User: The target is a heavy-metal-associated domain-containing protein from Streptomyces.

Target sequence: MSSCCTPDGSCHTGQAPENTTSTAVSDGHTTVYKVNGVGSAHCQGVVAKAVGGLDDVIGVEVEIGTGLVTVTTGGAPDDGLIAETVDEAGYEFAGRA

Starting binder: KMSKKVQKIINNVDNDKLIKILRRFVRIVDINIDAAKETGEKGELEEAVEKIYERKAKKVDGDDKKVIKEVYEELMDEVKDVIDDS

Reply: The structures and binding effects described here are predictions, not measurements.

User: What happens with glutamine in place of the binder's Ala35 and histidine in place of Thr39?

Reply: Predicted binding is about unchanged, so the starting design remains the running best. Both new side chains reach target His42, but binder positions 35 and 38 lose target Lys49, perhaps cancelling any gain.

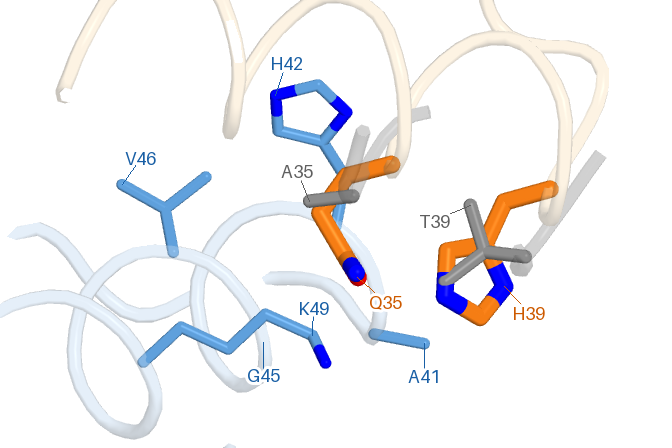
Gln35 and His39 near target His42 and Lys49, with old side chains gray, new ones orange and target residues blue. Here and below, any dashes link polar atoms that lie close in one sampled model; the description keeps to bonds found in a majority of the models.

User: And asparagine in place of Arg27, glutamate in place of Asp34 and lysine in place of Glu41?

Reply: Modelled binding hardly shifts, and none is kept. These positions contribute little contact, and Glu34 only grazes target Lys49, where aspartate rested.

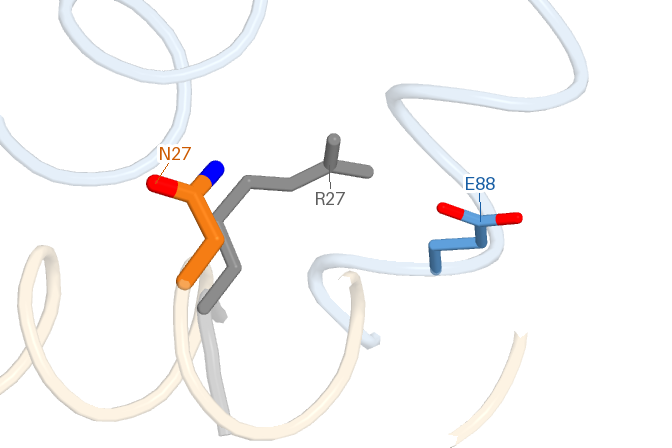
Asn27 near target Glu88.

User: What about methionine in place of Ile28, valine in place of Ile52 and alanine in place of Lys56?

Reply: This mutant is predicted to boost binding greatly and becomes the running best. Met28 reaches beyond target Ala89 to Ala50 and Glu88, while Val52 settles against Ala89. Binder Arg55 gains a hydrogen bond to target Tyr91's backbone, and Lys59 a salt bridge to target Glu88. Flexible methionine may fit the small alanines better, though its effect isn't isolated.

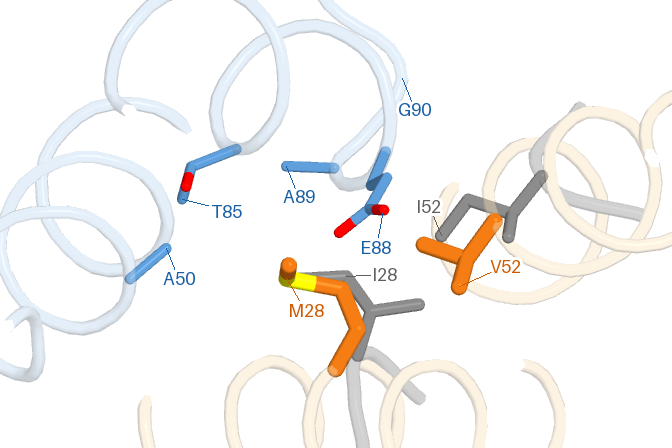
Met28 and Val52 by target Ala50, Glu88 and Ala89.

User: Leucine in place of Met28, glutamate in place of Ala35, isoleucine in place of Ala48 and leucine in place of Arg55?

Reply: They are predicted to destabilize the complex severely, leaving no reliable binding arrangement. Leucine cannot reproduce Arg55's salt bridge to target Asp87 or its hydrogen bonds to the target backbone, one plausible cause.

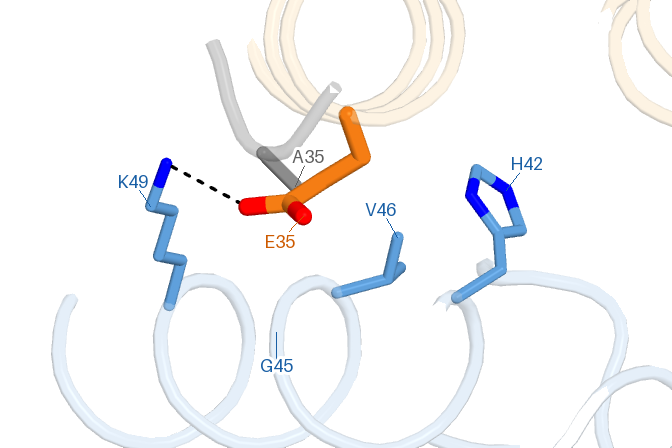
Glu35 near target His42, Val46 and Lys49.

User: Leucine in place of Glu38, aspartate in place of Ala48, methionine in place of Arg55 and histidine in place of Lys59?

Reply: Binding is predicted to diminish sharply, and the binder's placement becomes uncertain. The replaced side chains formed salt bridges with target Lys49, Asp87 and Glu88, suggesting that charge pairing matters.

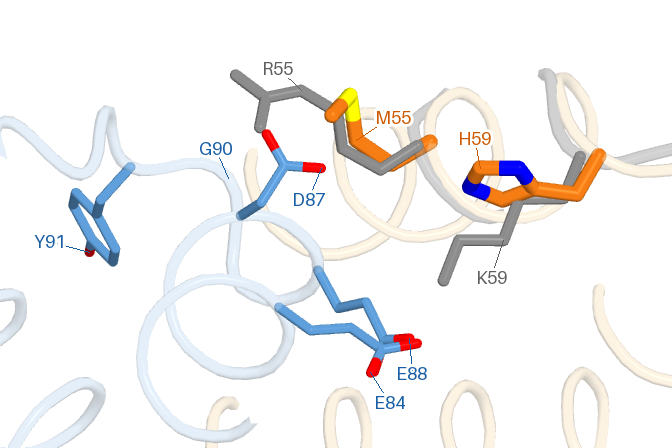
Met55 and His59 near target Asp87 and Glu88.

User: How about arginine in place of Lys20, glutamine in place of Glu38 and alanine in place of Asp85?

Reply: Predicted binding holds level, so the running best stands. Gln38 trades the salt bridge to target Lys49 for a hydrogen bond, apparently an adequate exchange. The other two make no lasting target contact.

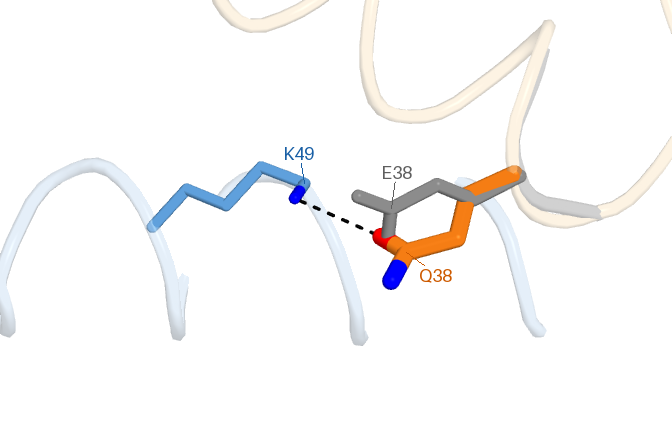
Gln38 beside target Lys49.

User: Isoleucine in place of Asn32 and methionine in place of Glu44?

Reply: The pair is predicted to diminish binding. Ile32 hydrogen-bonds to target His42 through its backbone but no longer packs against it, and Met44 loses the hydrogen bond to target Ser40. Binder Glu41 picks up both target residues, seemingly without compensating.

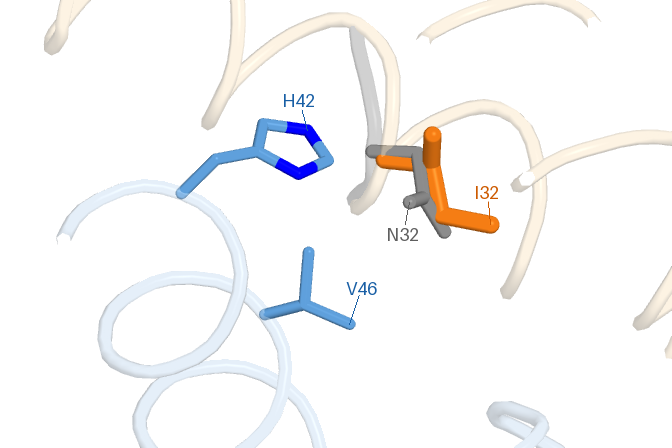
Ile32 beside target His42 and Val46.

User: Glutamate in place of Asp34, glutamine in place of Glu38 and serine in place of Leu45?

Reply: These are predicted to destabilize the complex. Positions 34 and 38 still meet target Lys49, but contacts with target His42, Gly45 and Tyr91 drop away elsewhere. The first two substitutions appeared in neutral mutants, so suspicion falls on Ser45, without proof.

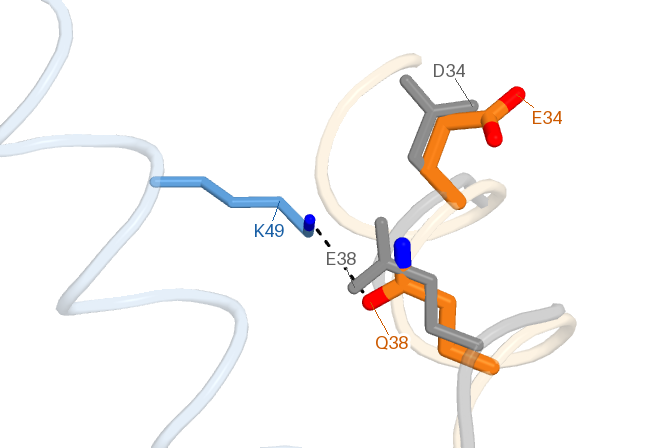
Glu34 and Gln38 around target Lys49.

User: Leucine in place of Asn32, methionine in place of Glu38 and isoleucine in place of Lys59?

Reply: This mutant is predicted to diminish binding greatly, with no dependable docking. Hydrophobic side chains cannot supply the former hydrogen bond to target His42 or salt bridges to Lys49 and Glu88, which probably explains it.

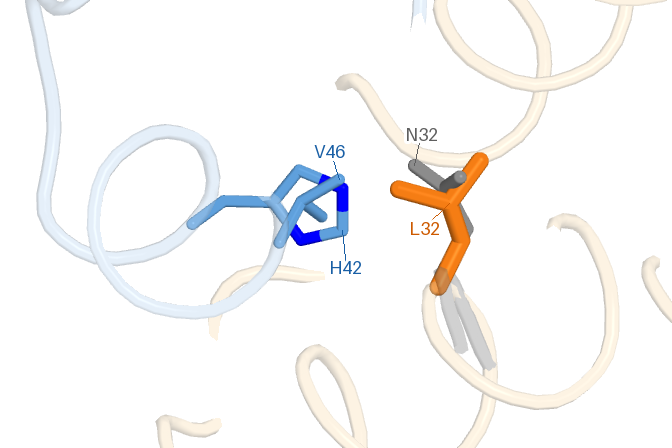
Leu32, overlaid on the earlier design's pose, near target His42 and Val46.

User: What of leucine in place of both Arg24 and Ile31, arginine in place of Asn32 and aspartate in place of Lys51?

Reply: Strong destabilization is predicted, and no convincing arrangement emerges. Removing Arg24's salt bridges to target Glu84 and Glu88 may contribute, as may altering two residues that sat against target Val46.

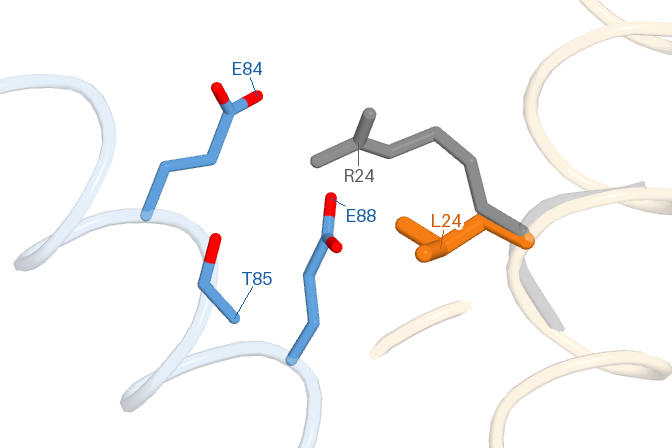
Leu24, overlaid on the earlier design's pose, near target Glu84 and Glu88.

User: Tyrosine in place of Ile31, leucine in place of Ala36 and histidine in place of Glu44?

Reply: Together they are predicted to diminish binding. Tyr31 keeps target Lys49 and Ala50 but loses Val46, perhaps because its ring fits less snugly. His44 gives up target Ser40, while Leu36, like alanine, only brushes target His42.

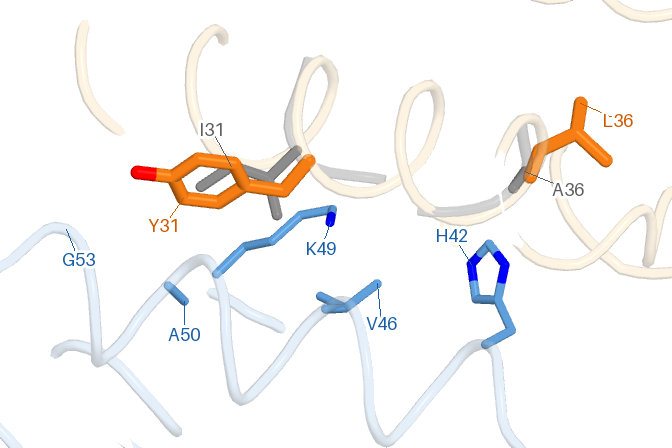
Tyr31 and Leu36 near target His42, Val46 and Ala50.

User: Threonine in place of Ala35 and alanine in place of Asp84?

Reply: This pair is predicted to stabilize the complex, and both join the running best. Thr35 exchanges target Lys49 for His42 while keeping Gly45 and Val46. Binder position 84 makes no lasting contact, so threonine's modest extra bulk is the likelier cause.

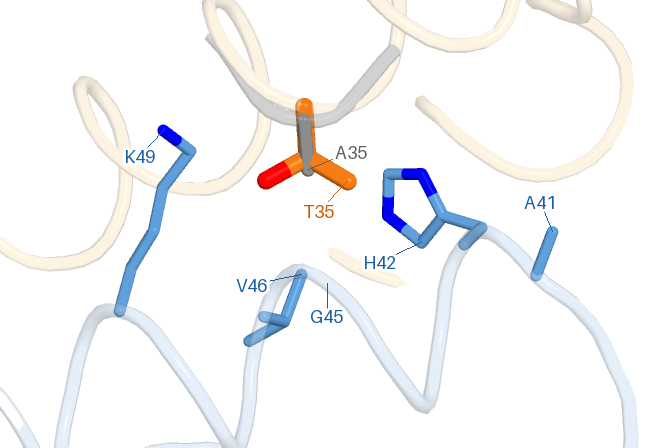
Thr35 by target His42, Gly45 and Val46.

User: Glutamine in place of Met28, alanine in place of Val52 and proline in place of Lys59?

Reply: Predicted binding diminishes steeply. Gln28 retains only target Ala89, which Ala52 no longer reaches. Pro59 forfeits salt bridges to the target's glutamates and may also distort its own helix.

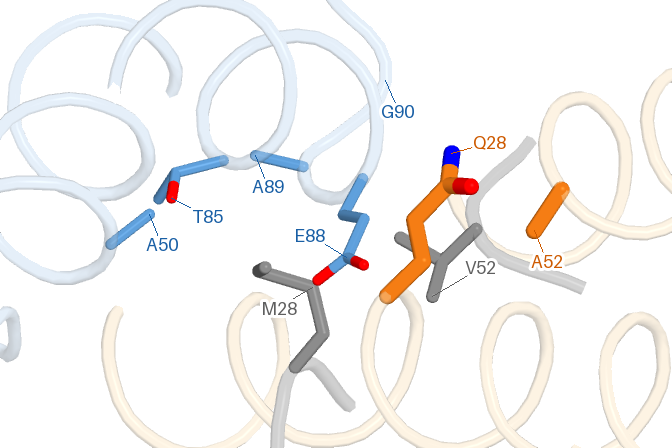
Gln28 and Ala52 near target Ala50 and Ala89.

User: Arginine in place of both Lys20 and Lys51, with leucine in place of Lys42?

Reply: They are predicted to boost binding, and all are carried forward. The contacts don't clearly explain why: Arg51 merely skims target Tyr91 as well as Gly90, and the others make no persistent contact.

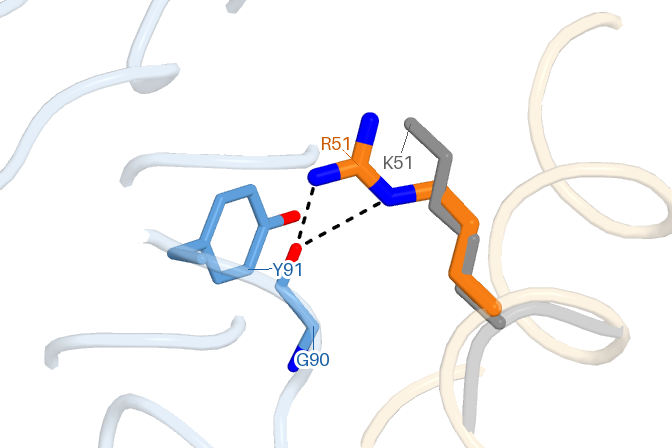
Arg51 near target Gly90 and Tyr91.

User: Serine in place of both Lys1 and Leu75, isoleucine in place of Glu46 and glutamate in place of Asp77?

Reply: This mutant is predicted to stabilize the complex and becomes the running best. None of these positions steadily touches the target. Binder Glu44 gains packing against target His42, but the cause remains unclear.

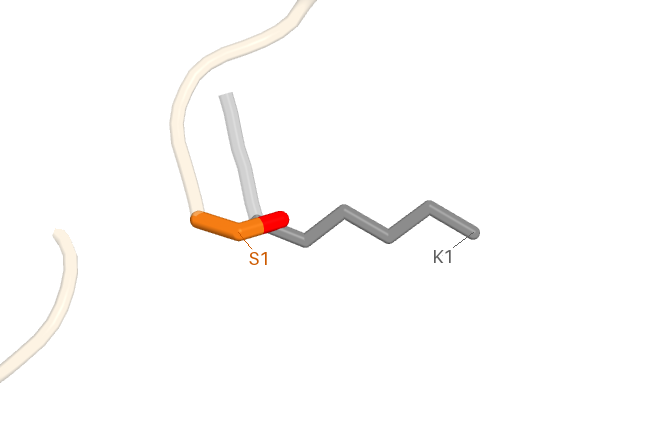
Ser1, with no target residue close enough to draw.

User: Phenylalanine in place of Met28, methionine in place of Glu38 and isoleucine in place of Val52?

Reply: The trio is predicted to diminish binding greatly. Phe28 lacks methionine's contact with target Thr85, Met38 loses the salt bridge to target Lys49, and Ile52 only grazes target Ala89. Despite some new contacts elsewhere, the added bulk may spoil the fit.

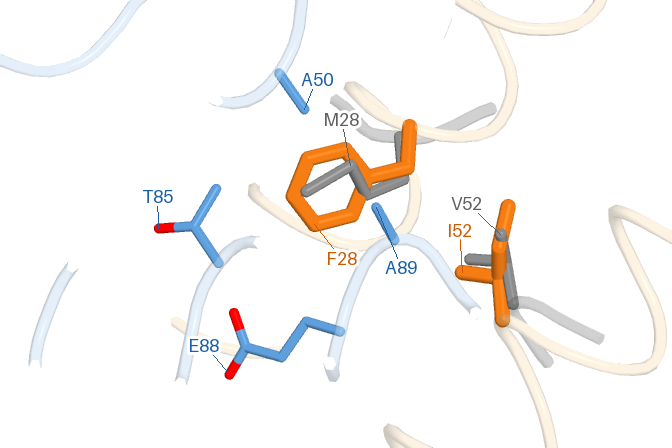
Phe28 and Ile52 near target Thr85 and Ala89.

User: Isoleucine in place of Leu45, leucine in place of Arg51 and threonine in place of Lys59?

Reply: These are predicted to destabilize the complex markedly. In the running best, Arg51 now hydrogen-bonds to target Tyr91, and Lys59 pairs with target Glu88. Both links vanish, along with binder Asn32's packing against target Val46, plausibly explaining the drop.

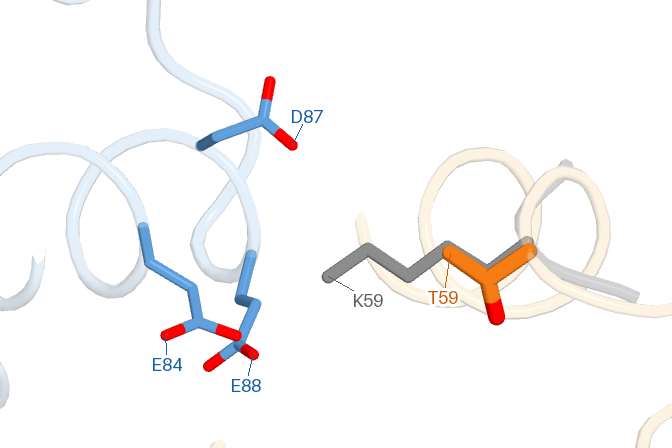
Thr59 near target Glu84, Asp87 and Glu88.

User: Isoleucine in place of both Arg20 and Ala36, with methionine in place of Glu44?

Reply: Binding is predicted to diminish substantially. Ile20 loses the salt bridge that Arg20 now makes with target Glu84, and Met44 again loses target Ser40. Ile36's packing against target His42 and new hydrogen bonds elsewhere apparently cannot compensate.

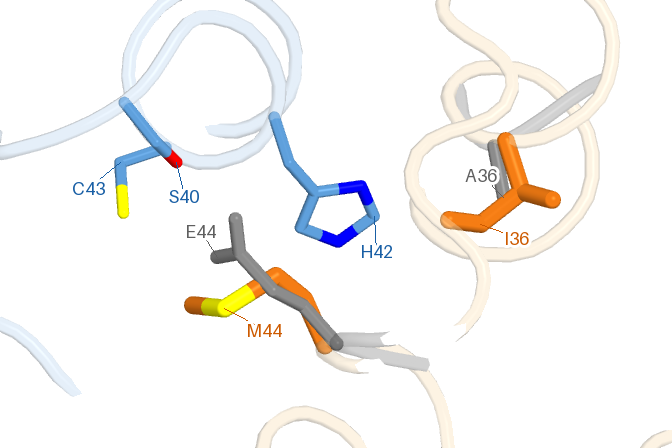
Met44 and Ile36 near target Ser40 and His42.

User: Which design is best overall?

Reply: The best carries Ser1, Arg20, Met28, Thr35, Leu42, Ile46, Arg51, Val52, Ala56, Ser75, Glu77 and Ala84, which together are predicted to boost binding greatly over the start.

Final binder: SMSKKVQKIINNVDNDKLIRILRRFVRMVDINIDTAKETGELGELIEAVERVYERAAKKVDGDDKKVIKEVYEESMEEVKDVIADS

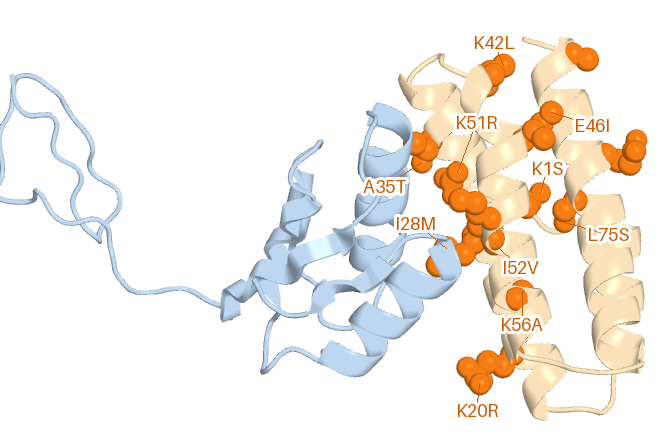
The final complex, with the target pale blue, the binder pale orange and changed side chains as orange spheres.

User: What does this target want from a binder?

Reply: The predictions favor a hydrophobic center of moderate bulk: binder Met28, Ile31 and Val52 over target Val46, Ala50 and Ala89, with compact Thr35 against target Gly45.

Around it, they favor matched polar partners. Binder Arg20, Arg24, Arg55 and Lys59 bring positive charge to target Glu84, Asp87 and Glu88, with Arg55 also bonding to the backbone. Binder Asn32, Glu44 and Arg51 hydrogen-bond to target His42, Ser40 and Tyr91, respectively, while position 38 offers target Lys49 glutamate or possibly glutamine.

They disfavor hydrophobic replacements for those polar residues, aromatic rings at binder positions 28 and 31, and proline at 59, although each warning rests on mutants with several substitutions.